# A nanobody against a bacterial thioesterase domain

An exposed stretch of backbone poses a particular chemical problem: its polar groups need hydrogen-bond partners, while the nonpolar surface beside them needs close packing. The site on this bacterial thioesterase domain-containing protein presented both where a helix ran through a short loop into a strand.

Target sequence: MNENQAKDAFQQALSSYSQDFGTFFLARLLALEVEYDDHTCRVTMPVKDFEFNPQGSLHGGVIATVLDISMGHLINRHVGPGATLDMNVQYLKPARSGQVVATATFIRQGRQICFVRSEMKDADGALIASATSTWKVL

Starting nanobody: ELQLVESGGGLVQAGGSLTVSCAASGFTFSDNSMGWSRQAPGKERELVAYIVPAGNARYEDTVKGRFTISRDNAKNTLYLQMNSLKPEDTAMYYCARIEGGFGPRFYWGQGTQVTVSG

Structure prediction before any mutation:
Amino acid sequence: MNENQAKDAFQQALSSYSQDFGTFFLARLLALEVEYDDHTCRVTMPVKDFEFNPQGSLHGGVIATVLDISMGHLINRHVGPGATLDMNVQYLKPARSGQVVATATFIRQGRQICFVRSEMKDADGALIASATSTWKVL
Amino acid sequence: ELQLVESGGGLVQAGGSLTVSCAASGFTFSDNSMGWSRQAPGKERELVAYIVPAGNARYEDTVKGRFTISRDNAKNTLYLQMNSLKPEDTAMYYCARIEGGFGPRFYWGQGTQVTVSG
């Protein structure tokens, strides 16, 4: 593991975070960039070796975290703050370098319950992982 | 430091109108859901309206059609226009930042009193 890269990520997160959407400590630690359009939330994460499982690719938990963040930010933007009730993740291809992008969209947008999906792709457009999730809003 | 400062409360006759406002600071206003809650004497505080970052609004049934929530992201200001006021709308009105998670959490301001007479 590149320890200097890990130290730099931690220090940058500690010095720049605030407990808000897009800027909370975990988002800063993972260097997440959040972008919206009318119907999507895209979260971009650079791939760093401190995000790896012991086999040297993005940890499945980190992948799930970014998918969950993308869906939570989509919901917060359009419906209101919510909480994950469940999430199902299928892991399709390892990611070891570059960046990944999770794109969240609504399957069904209810007033109190939302059904959402998110797909994570690498820079070549290959599908890394896919999730569906149920969220309670307010 | 997060601050929410309400203003514009007062005494109004039944059937009248009033606008309350809330100046917000210390957080990214445009990325957060904001709302108005009220607490009448002897009652629990209730959320009466909220507005999400995309601009969509939700209302409690008892105020639909009479109250309008709006936000000015350039001024970090939240508004509640209250029309056709009734004596039962008498309450302390609180600006709220709405925080997510299991069971939503609210950060409140100090409140502004609205009193509807007649």

All structures and binding changes were computed from modelled interfaces, not measured. Each step ranked a variant against the incumbent, the best design so far, from which it was made.

At the start, the binder's CDR1 met target D20 and N76, and CDR2 lay along target R77 to V79 at the helix end. CDR3 reached target P81, G82, L85 and L138.

## The glycine-proline loop and adjoining strand

Step 1, S33N, was predicted to bind better and became the incumbent. The CDR1 serine had only grazed target N76, G80 and P81. Asparagine hydrogen-bonded to N76 and packed against the other two, suggesting that its amide bridged a gap that serine was too short to fill.

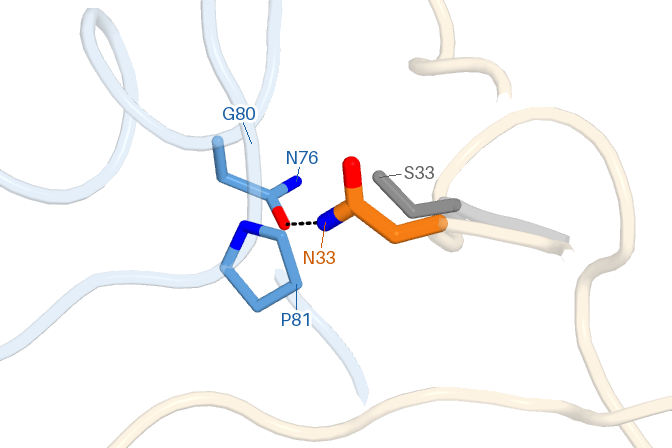
S33N beside target N76, G80 and P81, with the old side chain gray, the new one orange and target residues blue. In every panel, a dashed line is a polar contact in that particular model; a bond that most other predictions lack is treated as absent in the text.

In step 2, the calculation strongly disfavored Y50V. The CDR2 tyrosine had hydrogen-bonded to the backbone of target V79 and covered G80, P81 and L138. The variant could not be placed reliably, plausibly because valine offered neither the hydroxyl nor the broad ring.

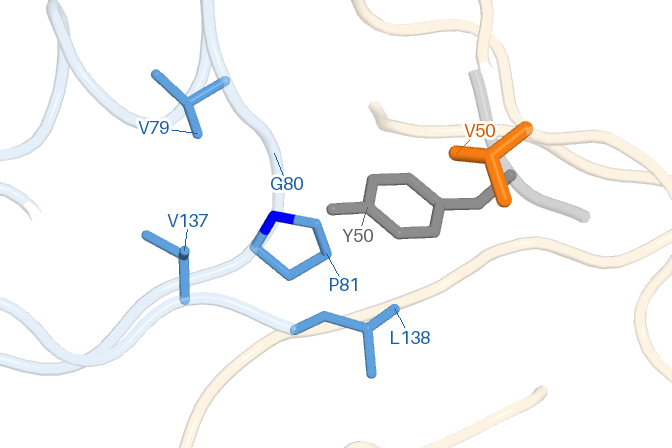
Y50V with target V79, G80, P81 and L138.

F102Q, in step 3, was expected to give a weaker binder and was dropped. The CDR3 phenylalanine had rested on target A83 and L85, whereas glutamine hydrogen-bonded to the T84 backbone. Binder R58 also gained a bond to the backbone of target R111, but these polar gains apparently did not repay the lost hydrophobic packing.

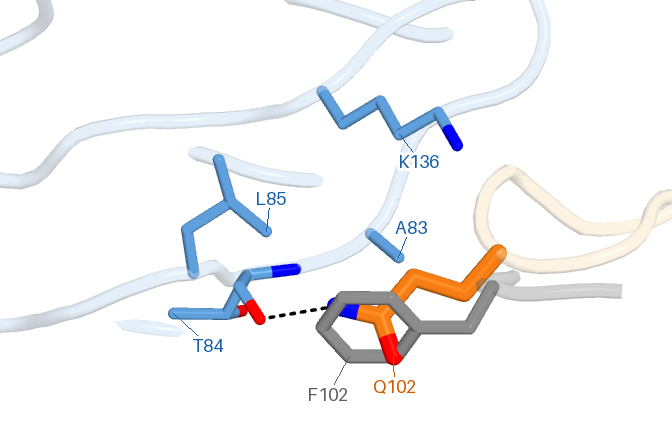
F102Q near target A83, T84 and L85.

Step 4 combined Y50F+R58K+R97G and was predicted to bind far worse, with no dependable pose. It removed the hydroxyl that bonded to target V79 and the salt bridge from binder R97 to target D20, while R58 had been making only marginal contact. Either polar loss could have mattered, and the combination did not separate them.

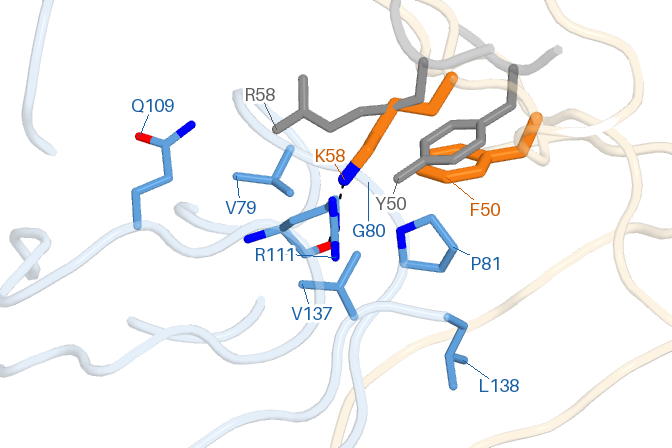
Y50F and R58K with target V79, P81, R111 and L138.

## The helix end and the patch around target P81

V52W was predicted to be severely damaging in step 5. Valine in CDR2 had fitted against target R77, H78 and V79. No credible pose emerged with tryptophan, whose indole was probably too bulky for a position so near the helix.

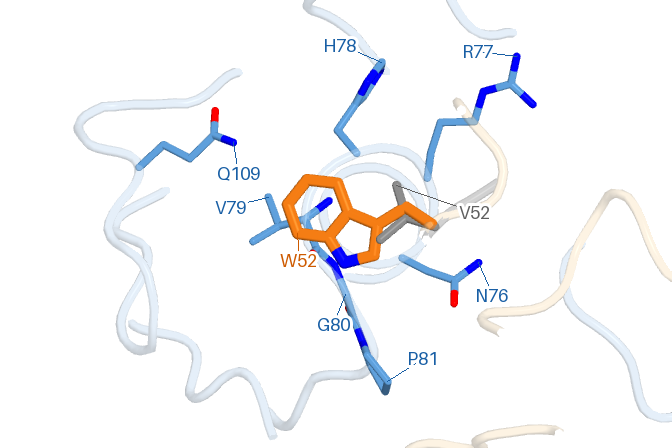
V52W laid onto the earlier design's pose, beside target R77, H78 and V79.

Step 6, I98M, was expected to yield a much weaker binder. The CDR3 isoleucine had packed against target P81, and the variant's placement was uncertain. Since methionine is also hydrophobic, the compact, branched shape of isoleucine may have been what suited the proline ring.

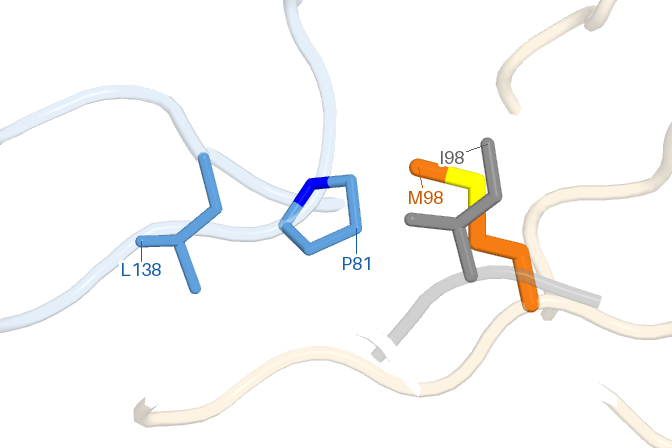
I98M next to target P81 and L138.

In step 7, N56E was predicted to be tolerated, ranking about level with the incumbent, which stayed. Asparagine in CDR2 had hydrogen-bonded to the backbone of target H78, while glutamate hardly reached that residue. The bond therefore seemed to contribute little.

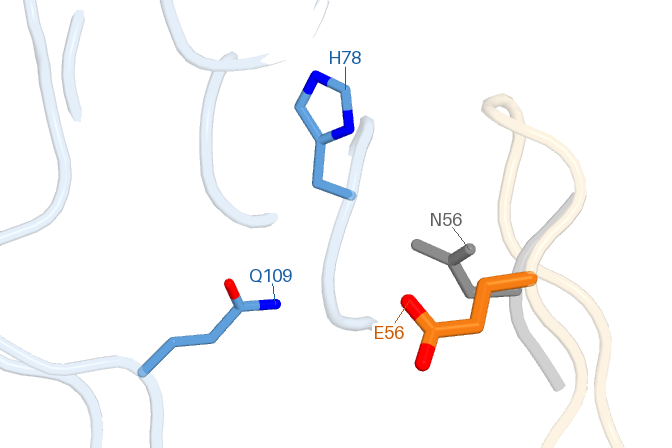
N56E near target H78 and Q109.

The calculation heavily disfavored N33Q in step 8. The incumbent's asparagine bonded to target N76 and lay against G80 and P81, but glutamine gave no trustworthy pose. It carried the same amide one methylene farther out, which pointed to a tight limit on length.

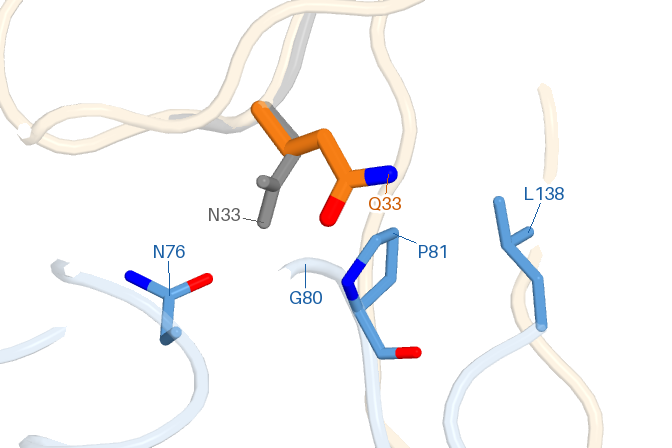
N33Q overlaid on the earlier pose, with target N76, G80 and P81.

Step 9, I98R, was predicted to bind much worse and left the binding geometry unresolved. A long, charged side chain replaced the nonpolar contact with target P81. As with methionine, poor shape was a likely cause, perhaps compounded by the cost of stripping water from a charge.

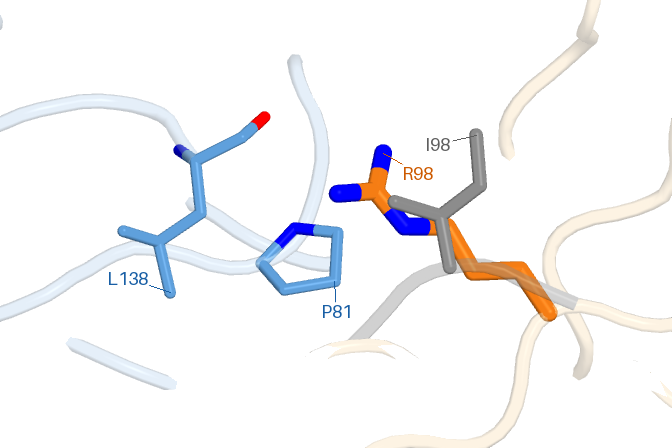
I98R beside target P81 and L138.

## The central loop and its charged flanks

N32T+Y50M+F102R, step 10, was strongly disfavored by the calculation, which found no reliable complex. Binder N32 had by then only brushed target D20, but Y50 had engaged target V79 to P81 and L138, and F102 had covered target A83 and L85. Losing both aromatic rings was a plausible explanation, although no single substitution could be blamed.

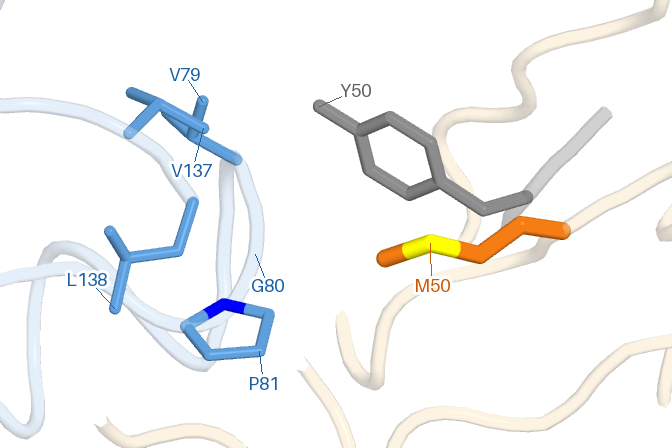
Y50M with target V79, G80, P81 and L138.

In step 11, F27V+P53E+R97V was predicted to be highly damaging. Binder F27 had scarcely touched target D20, P53 had packed against target N76 and R77, and R97 had supplied the salt bridge to D20. Without a dependable pose, the loss of that charge pair could not be weighed against the loss of the rigid proline or the aromatic ring.

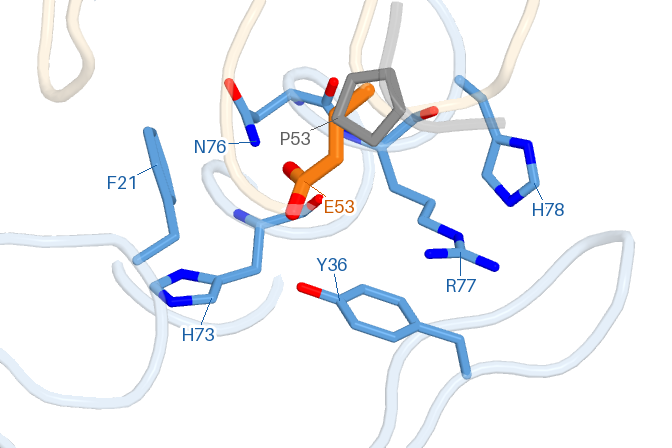
P53E placed on the earlier pose, near target N76, R77 and H78.

Step 12, Y50L, was expected to be a far weaker binder. Leucine still touched target P81 but gave up the bond to V79 and the packing against G80 and L138. Elsewhere, binder R58 bonded to the backbone of target L138, binder I98 packed against that residue, and F102 shifted from target L85 to K136. These adjustments apparently could not replace tyrosine's reach and polar tip.

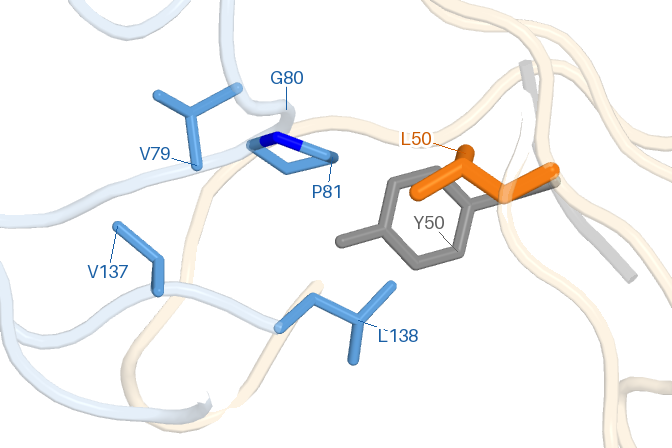
Y50L among target V79, G80, P81 and L138.

N33D+V52P+R58G was predicted to bind far worse in step 13, and no convincing pose was found. Aspartate removed the side-chain hydrogen-bond donor facing target N76, proline constrained the backbone beside the target helix, and glycine replaced a lightly engaged arginine. Their individual effects remained unknown.

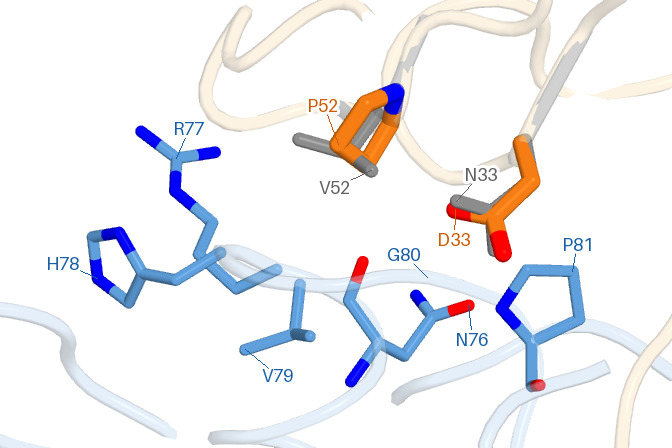
V52P and N33D laid onto the earlier pose, along target N76 to P81.

## CDR2 and the rim of the site

Step 14, V52A, was favored by the calculation and joined N33 in the incumbent. Alanine kept valine's contacts with target H78 and V79 but not R77. The hydrogen bond from binder Y50 moved from the backbone of target V79 to that of L138, and binder R58 gained bonds to the backbone of target G110 and R111. A smaller side chain may have let CDR2 settle differently, consistent with the poor result for tryptophan.

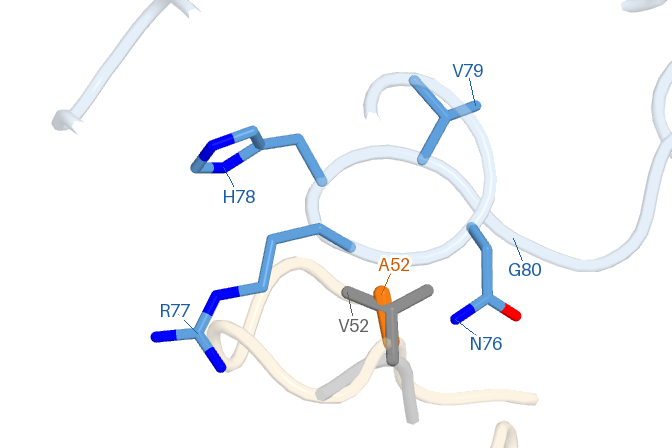
V52A beside target R77, H78 and V79.

In step 15, N56K was predicted to be neutral, so the incumbent was retained. Lysine traded the bond to the target H78 backbone for one to Q109, and binder P53 gained packing against target N76. Meanwhile, A52 lost contact with target H78, and R58 lost its bond to target G110 and sat near the like charge of R111. Gains and losses appeared to cancel.

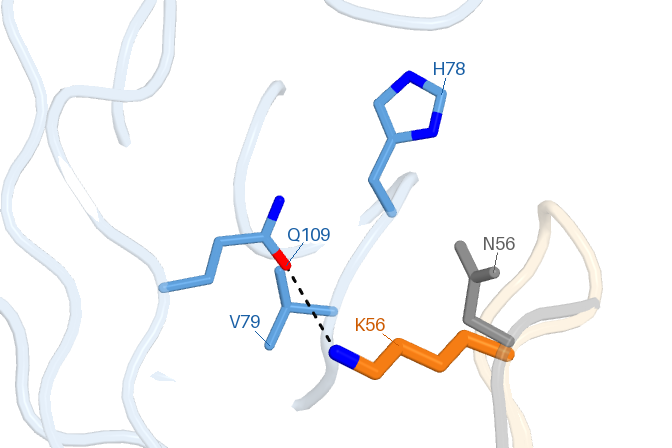
N56K with target H78, V79 and Q109.

T28K+P53L+R58I, step 16, was expected to give a much weaker binder, and it could not be positioned with confidence. Binder T28 had only skimmed target D20, but P53 had rested on target R77, and R58 had bonded to the backbone of target G110 and R111. An isoleucine side chain could not make those bonds, though its share of the damage was not isolated.

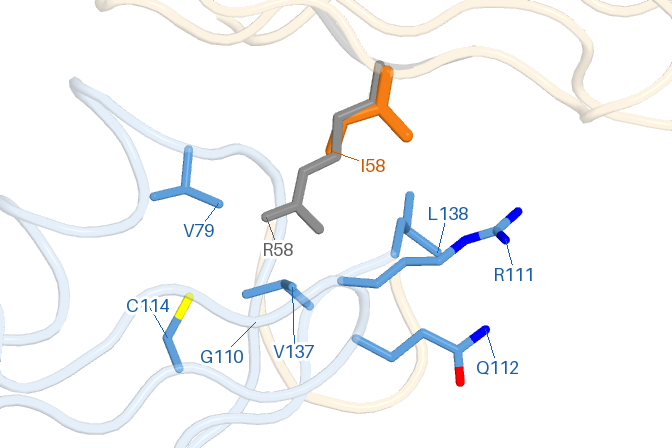
R58I overlaid on the earlier pose, near target G110, R111 and L138.

Step 17, N32H+N56K+E99D, was predicted to be advantageous and became the incumbent. H32 hydrogen-bonded to target D20, which asparagine had barely reached, and K56 bonded to target Q109 instead of H78. Binder D99, like the glutamate before it, only grazed target P81. Elsewhere, P53 gained contact with target N76, R58 lost its bond to target G110, and P104 left target L138. Because N56K alone had been neutral, histidine's bond to the carboxylate was a plausible source of the gain, but E99D or a joint effect could not be excluded.

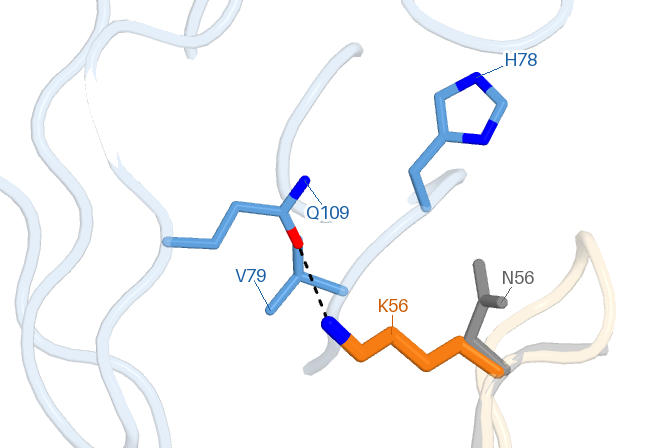
N56K alongside target H78, V79 and Q109.

## The whole interface

The best design in the series carried N32H+S33N+V52A+N56K+E99D. It was predicted to bind far better than the start, with moderate confidence in the modelled interface.

Final nanobody: ELQLVESGGGLVQAGGSLTVSCAASGFTFSDHNMGWSRQAPGKERELVAYIAPAGKARYEDTVKGRFTISRDNAKNTLYLQMNSLKPEDTAMYYCARIDGGFGPRFYWGQGTQVTVSG

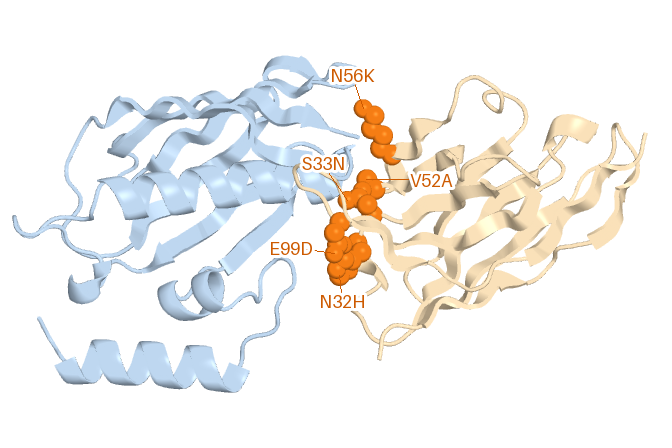
The final complex, with the target pale blue, the binder pale orange and side chains that differ from the start as orange spheres.

The predictions favored a closely fitted group of binder side chains around target P81: asparagine at 33 with its amide reaching target N76, tyrosine at 50 offering both a ring and a hydroxyl for the target backbone, and branched isoleucine at 98. They also favored a small alanine at 52 against the helix and a hydrophobic phenylalanine at 102 over the strand. Backbone bonds from binder A54 to target R77 and from binder G101 to target G82 were present in both the starting and final designs.

At the rim, binder position 56 accepted an amide or either charge. The case for binder H32, P53, R58 and R97 was less certain, since it rested on combined substitutions. The changes that the predictions argued against most clearly were longer side chains at 33 or 98, bulk at 52, an aliphatic residue at 50, and a polar replacement for the ring at 102.